The target is an H-NS histone family protein from Thiohalocapsa.

Target sequence: MPTSTHTSESHTVEEIRAHLAELEAAETALREALRERQAAEFADFLNDLREQVDARGYDLDEVIARLSKGRRGRSAKHGPGAVTRYIDPENPERAYARGPLPGWLREKMEAAGYDPADKAQREEFKTTHLRLAA

Starting minibinder sequence: SRRLRRAIRKLLRRAKKLMEKELGEEQARRIYEENVARYEKMLKRDPLAVLAEARQIWDDYVEELLEAFEEFKKLVEEEAAQ

Modelled complex:
Amino acid sequence: MPTSTHTSESHTVEEIRAHLAELEAAETALREALRERQAAEFADFLNDLREQVDARGYDLDEVIARLSKGRRGRSAKHGPGAVTRYIDPENPERAYARGPLPGWLREKMEAAGYDPADKAQREEFKTTHLRLAA
Amino acid sequence: SRRLRRAIRKLLRRAKKLMEKELGEEQARRIYEENVARYEKMLKRDPLAVLAEARQIWDDYVEELLEAFEEFKKLVEEEAAQ
Repeated sequence: MPTSTHTSESHTVEEIRAHLAELEAAETALREALRERQAAEFADFLNDLREQVDARGYDLDEVIARLSKGRRGRSAKHGPGAVTRYIDPENPERAYARGPLPGWLREKMEAAGYDPADKAQREEFKTTHLRLAA
Repeated sequence: SRRLRRAIRKLLRRAKKLMEKELGEEQARRIYEENVARYEKMLKRDPLAVLAEARQIWDDYVEELLEAFEEFKKLVEEEAAQ
């Protein structure tokens, strides 16, 4: 086995930097592709919809606003209806949906033997140990 | 190290903005601050784990954007069919 303890820490830093750069590049490329795809498809559909909306006398800007905000009007200002929220049954002020874990949820998961770093286990924990927000 | 720290903060700031819409500003800020502190500590012990968790955070939001786009496309197609 090669003795690279001091170089292994250096290699780890270089590996992390390379992976982070790849992650940031992939995120940027995906976001650009999503924006381009949405813009192009939206532009094409908007032209078709504009012709049909004009034929029926509807306001295209209002149609777009309605579709952008939801299907049949708004249930909430910040679109929380599109994302499931879960609450801590022992402390209902604590909520979670997705993204970075709050410390309270990480602690509850670890106490129950779940791995907070595992997405599938986080999803299972949400459905079995937390309560759906109404 | 400084670049990695800044990149992780940038990711967490982006996640904070999304969580504000989902959970409100106070909870989003608290979660952001907790995770900044945690990841800065973790970077010294297990930097690859930090990258894995960061990728998971990013994936949480990209998949929803794809789903919302498909749902939007479907609604627009339904309006065109009338």

All structures and outcomes here are computational predictions, not measurements.

Should you prioritize Glu64Asp, which shortens a helix 3 side chain that rests against target Arg98 and forms a salt bridge with it? Yes: predicted binding rises, and this variant becomes the running best. Asp64 keeps the salt bridge as the pose shifts, so the shorter acid may hold the arginine at a more suitable distance.

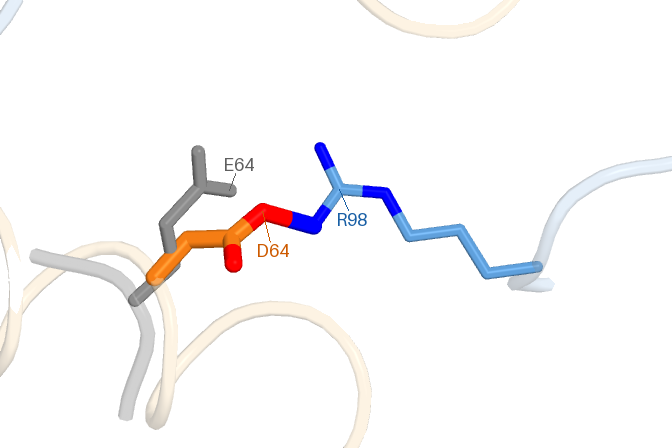
Glu64Asp beside target Arg98, with the old side chain in gray, the new one in orange and the target in blue. The close-ups each come from a single predicted structure, whose polar contacts are dashed; some don't hold up in repeat predictions, and the text doesn't count them.

In helix 1, binder Glu22 touches target Val83, hydrogen-bonds through its backbone to Arg85 and pairs with Arg98. Is Glu22Thr predicted to weaken or strengthen binding? It weakens it greatly and is dropped. The binder can no longer be placed reliably, perhaps because short, neutral threonine cannot replace the salt bridge.

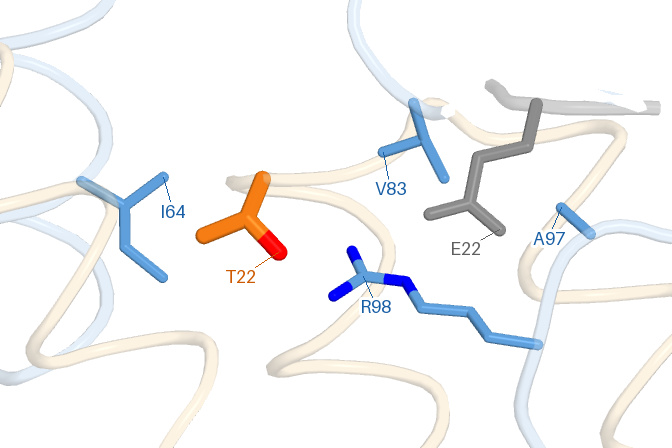
Glu22Thr with target Val83, Ala97 and Arg98.

Following Leu11Phe, which enlarges a helix 1 residue lying against target Phe42, how does the binder compare with the running best? It is predicted to bind far worse, so Leu11 stays. Its placement is too uncertain to read contacts from, though the rigid ring may be too bulky here.

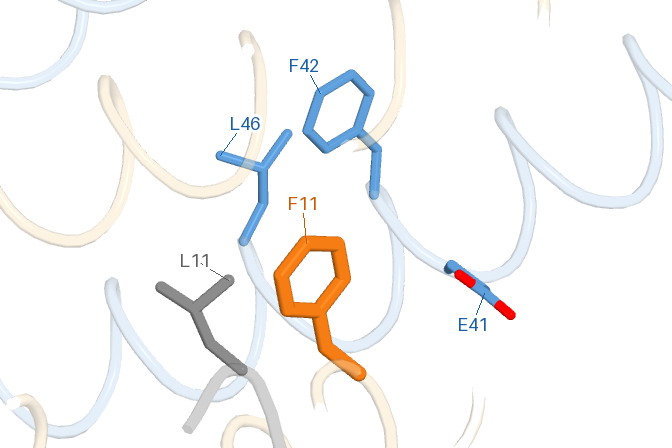
Leu11Phe with target Glu41, Phe42 and Leu46.

Binder Tyr61, in helix 3, lies against target Arg98 and Gly99. Does Tyr61Glu weaken or strengthen the modelled association? It weakens it sharply and is discarded. Glu61 finds no lasting partner, and binder Ile57 and Asp60 lose contacts with target Gly99. This loop seems to need the ring's broad surface more than another negative charge.

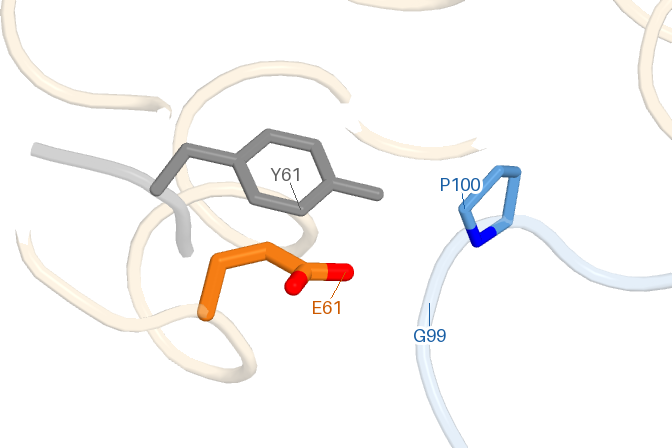
Tyr61Glu with target Gly99 and Pro100.

Is Gln56His worth prioritizing, given that this helix 3 glutamine hydrogen-bonds to target Arg122? No: predicted binding falls, and the running best stands. Histidine keeps the bond and adds packing against Arg122, so these contacts do not explain the loss, although the binder adopts a different pose.

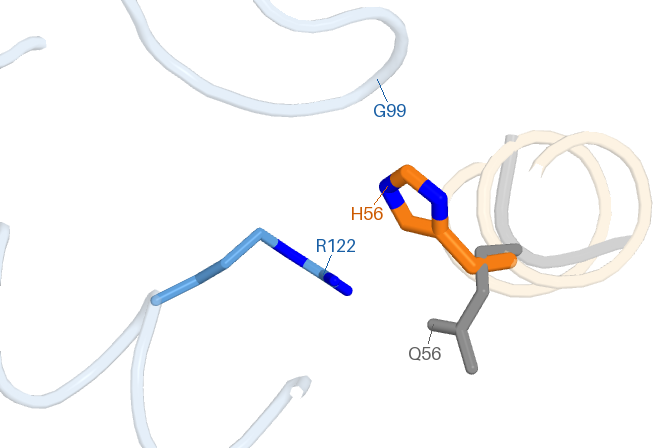
Gln56His with target Gly99 and Arg122.

Does Phe69Leu, which removes a helix 3 ring touching target Leu23 and Glu27, weaken or strengthen predicted binding? It strengthens it and is carried forward. In a shifted pose, Leu69 meets target Phe45, and binder Glu71 reaches target Leu67. The smaller hydrophobic side chain may help the helix settle against this nonpolar surface.

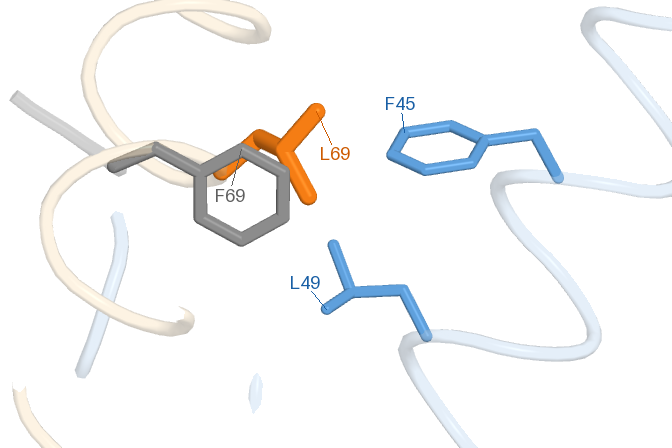
Phe69Leu with target Phe45 and Leu49.

Binder Lys21, in helix 1, hydrogen-bonds to the backbone of target Asp61. How does Lys21Arg compare with the running best? It is expected to bind comparably and is not kept. Arginine bonds to the backbone of target Ser68 and Lys69 instead. Other contacts appear, but binder Glu71 leaves target Leu67, and the changes may cancel out.

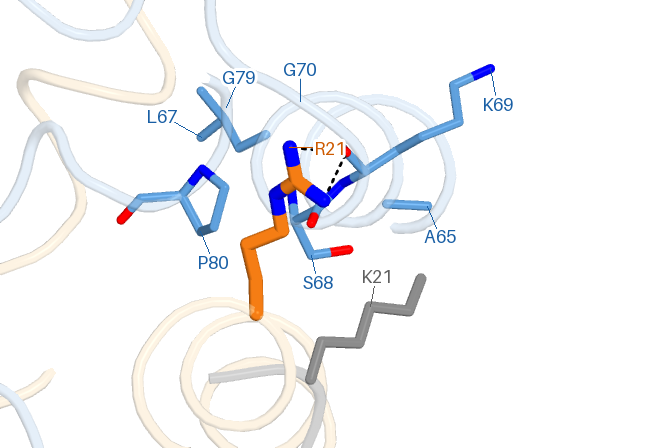
Lys21Arg with target Leu67, Ser68 and Lys69.

Does Leu65Gln, at a helix 3 position nestled against target Phe42 and Leu46, loosen or tighten the computed association? It loosens it, so leucine remains. The binder sits differently, with Gln65 only grazing target Arg37. A polar amide is probably a poor substitute among hydrophobic neighbours.

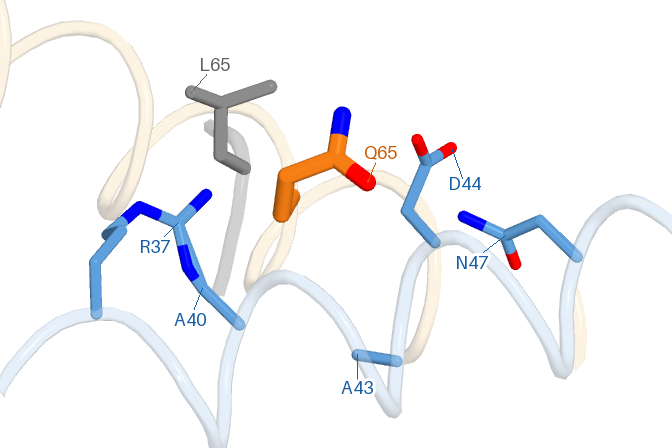
Leu65Gln with target Arg37, Ala40 and Ala43.

Near the end of helix 3, binder Val76 leans on target Arg56. Should Val76Glu be high on your list to make? No: predicted binding drops steeply, and valine stays. Glutamate merely brushes target Gln52 rather than pairing with Arg56, and binder Asp60 loses its hold on target Arg98 and Gly99. The added charge appears to disturb even distant parts of the interface.

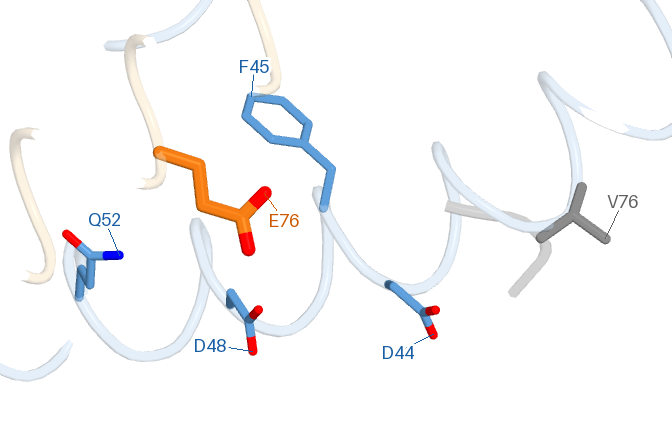
Val76Glu with target Phe45, Asp48 and Gln52.

Is Leu51Phe, which replaces a helix 3 residue touching target Glu32 and Glu36, expected to weaken or strengthen binding? It weakens it and is set aside. The ring makes no consistent target contact, and binder Asp60 slips off target Arg98. The extra bulk may shift the helix while offering nothing in return.

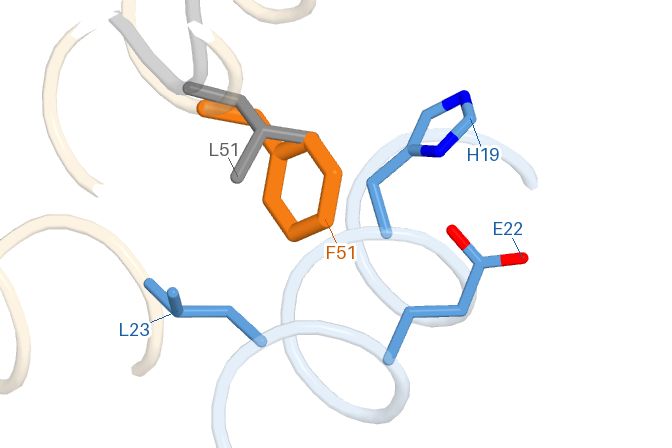
Leu51Phe with target His19, Glu22 and Leu23.

Binder Ile57, in helix 3, sits against target Pro100. After Ile57Val trims one carbon, how does the binder compare? Its predicted binding is far worse, so isoleucine is retained. Valine still touches Pro100 in a shifted pose. A looser fit is possible, but the contacts do not explain so large a loss.

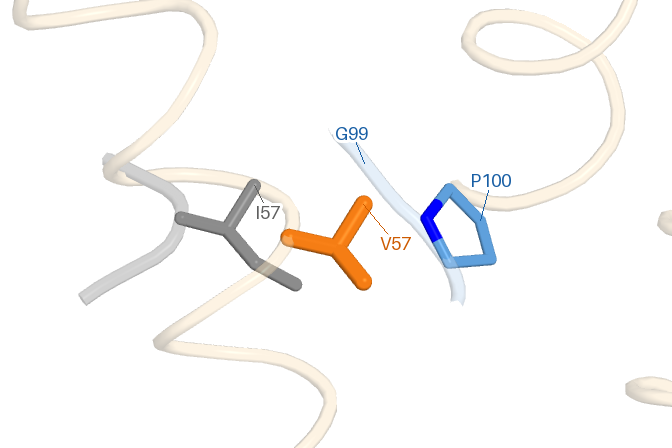
Ile57Val with target Gly99 and Pro100.

Does Arg14Phe, which replaces a helix 1 arginine lying on target Leu46, weaken or strengthen the modelled association? It strengthens it, giving a new running best. Phe14 only skims target Ile64 and Leu67, but binder Trp58 gains target Phe45 and Leu46, and binder Leu51 gains target Ala39. Removing a charge may let these hydrophobic surfaces close together.

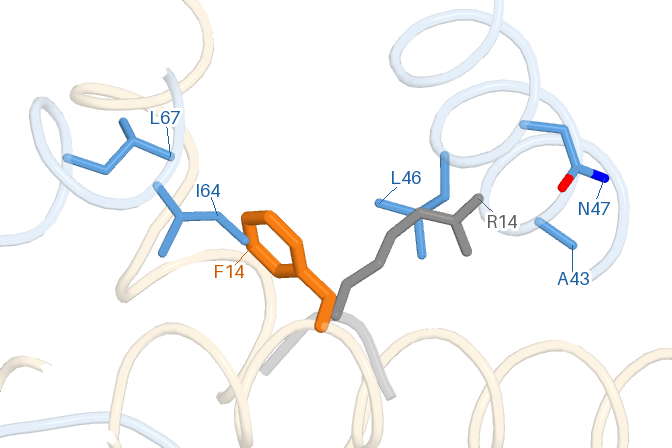
Arg14Phe with target Leu46, Ile64 and Leu67.

Should you prioritize Lys10Arg, Arg38Tyr, Ala49Arg and Gln56Ile together? Beforehand, binder Lys10 grazes target Leu46 and Asn47, and Arg38 in helix 2 lies against the like-charged target Arg106. In helix 3, Ala49 has no steady partner, while Gln56 hydrogen-bonds to target Arg122 and the backbone of Ala117.

Yes: predicted binding rises, and all four mutations are kept. Arg10 hydrogen-bonds to target Asn47, though near the positive Arg50, and Tyr38 hydrogen-bonds to target Arg106, probably relieving repulsion. Arg49 forms a salt bridge with target Asp115, and Ile56 fits against target Ala117, Asp118, Lys119 and Arg122. Binder Glu53 also gains a salt bridge to target Arg122. No single mutation can take the credit.

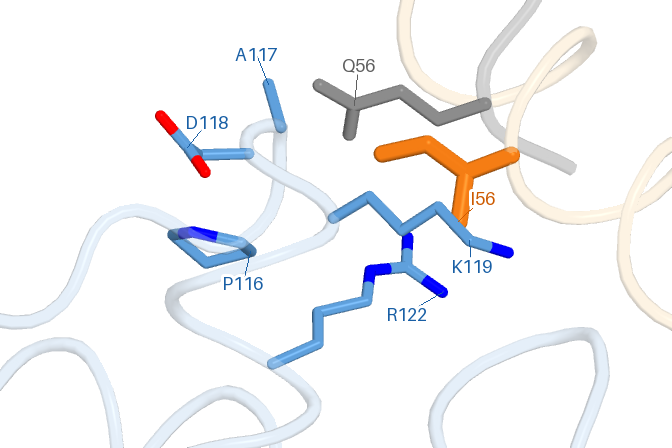
Gln56Ile with target Ala117, Asp118, Lys119 and Arg122.

Binder Ala80, at the tip of helix 3, has no regular contact with the target. Does Ala80Leu weaken or strengthen predicted binding? Neither, and it is not adopted. Leucine finds no partner either, so its added surface presumably goes unused.

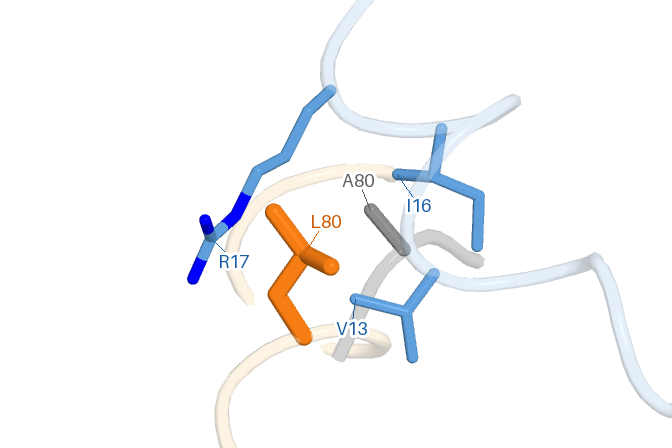
Ala80Leu with target Val13, Ile16 and Arg17.

How does the binder fare after Lys17His, at a helix 1 position touching target Asp61 and Ile64? It is predicted to bind about as well as the running best, which stays in place. Histidine keeps the Ile64 contact and loses Asp61, suggesting that the latter contributes little.

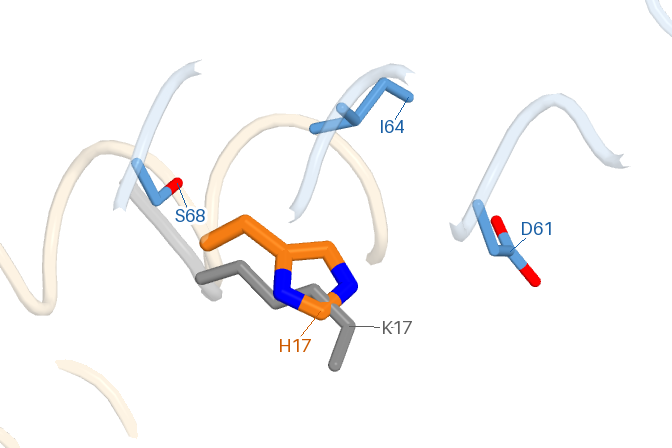
Lys17His with target Asp61, Ile64 and Ser68.

In helix 3, binder Asp60 touches and hydrogen-bonds to target Arg98 and Gly99, while sitting near the like-charged Glu123. Does Asp60Thr weaken or strengthen the computed association? It does neither, and aspartate stays. Threonine still touches Arg98 but loses the hydrogen bonds, a cost that reduced repulsion may offset.

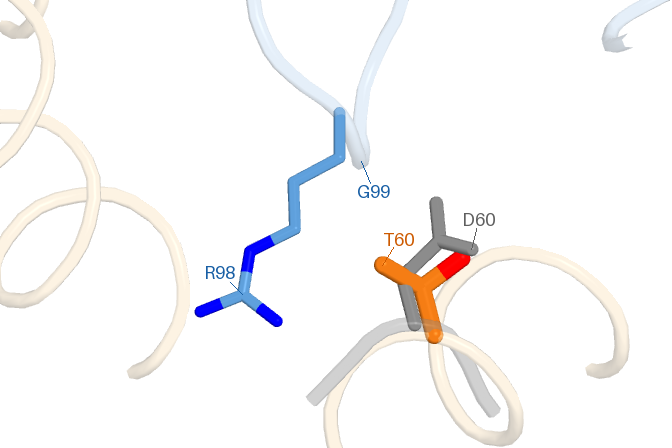
Asp60Thr with target Arg98 and Gly99.

Would you prioritize a variant combining Leu51Trp, Ile56Tyr, Asp60Leu and Leu75Trp, all in helix 3? Leu51 touches target Arg35 and Ala39, Ile56 covers target Ala117 to Lys119 and Arg122, Asp60 bonds to target Arg98 and Gly99, and Leu75 meets target Tyr58 and Arg66.

You should pass it over: predicted binding falls a long way, and none of the mutations is kept. Trp51 touches target Gln38 and Ala39, while Tyr56 bonds to target Glu123 but loses Ala117 and Asp118. Leu60 scarcely reaches the target loop, and Trp75 retains only target Arg66. The larger side chains may fit poorly, but their effects cannot be separated.

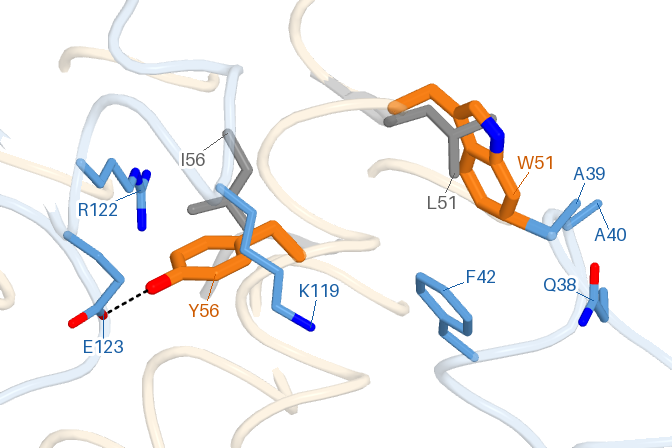
Ile56Tyr and Leu51Trp with target Gln38, Ala39, Lys119, Arg122 and Glu123.

Is Glu67Trp, which replaces a helix 3 glutamate paired with target Arg74, predicted to weaken or strengthen binding? Neither; it holds steady, and the running best is unchanged. Tryptophan lies against target Leu67 and Arg71, apparently trading a salt bridge for packing of similar value.

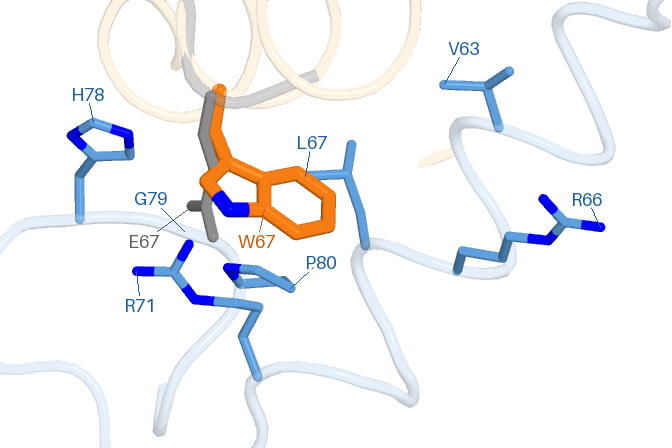
Glu67Trp with target Leu67 and Arg71.

The best design overall carries Lys10Arg, Arg14Phe, Arg38Tyr, Ala49Arg, Gln56Ile, Glu64Asp and Phe69Leu. It is predicted to bind far better than the starting design, with a confidently modelled interface.

Final sequence: SRRLRRAIRRLLRFAKKLMEKELGEEQARRIYEENVAYYEKMLKRDPLRVLAEARIIWDDYVEDLLEALEEFKKLVEEEAAQ

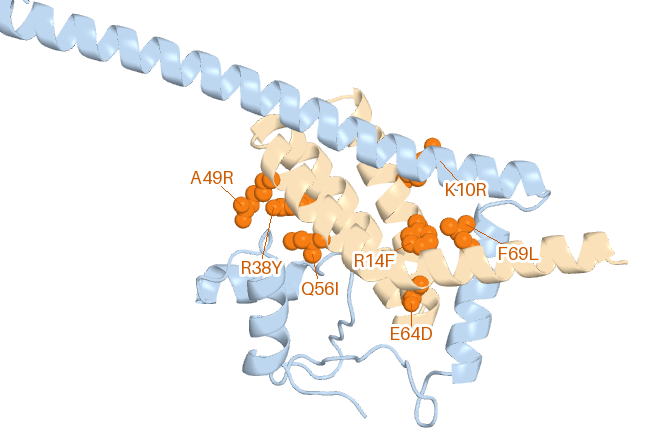
The whole final complex, with the target in pale blue, the binder in pale orange and the side chains that differ from the start as orange spheres.

The predictions favor a binder that closely surrounds the target's Arg98, Gly99 and Pro100 loop, with glutamate at binder position 22 and aspartate at 64 to pair with the arginine, and Ile57 and Tyr61 to cover the loop. Against the target's helices, they favor hydrophobic side chains of fitting size: leucine at binder positions 11, 51, 65 and 69, phenylalanine at 14 and valine at 76. Binder Arg10, Tyr38, Arg49 and Ile56 are favored as a set, while positions 17, 21, 60, 67 and 80 each tolerate a substitution without gain. The predictions argue against threonine at 22, histidine at 56, valine at 57, aromatic rings at 11 or 51, and polar or charged replacements for the packing residues at 61, 65 and 76.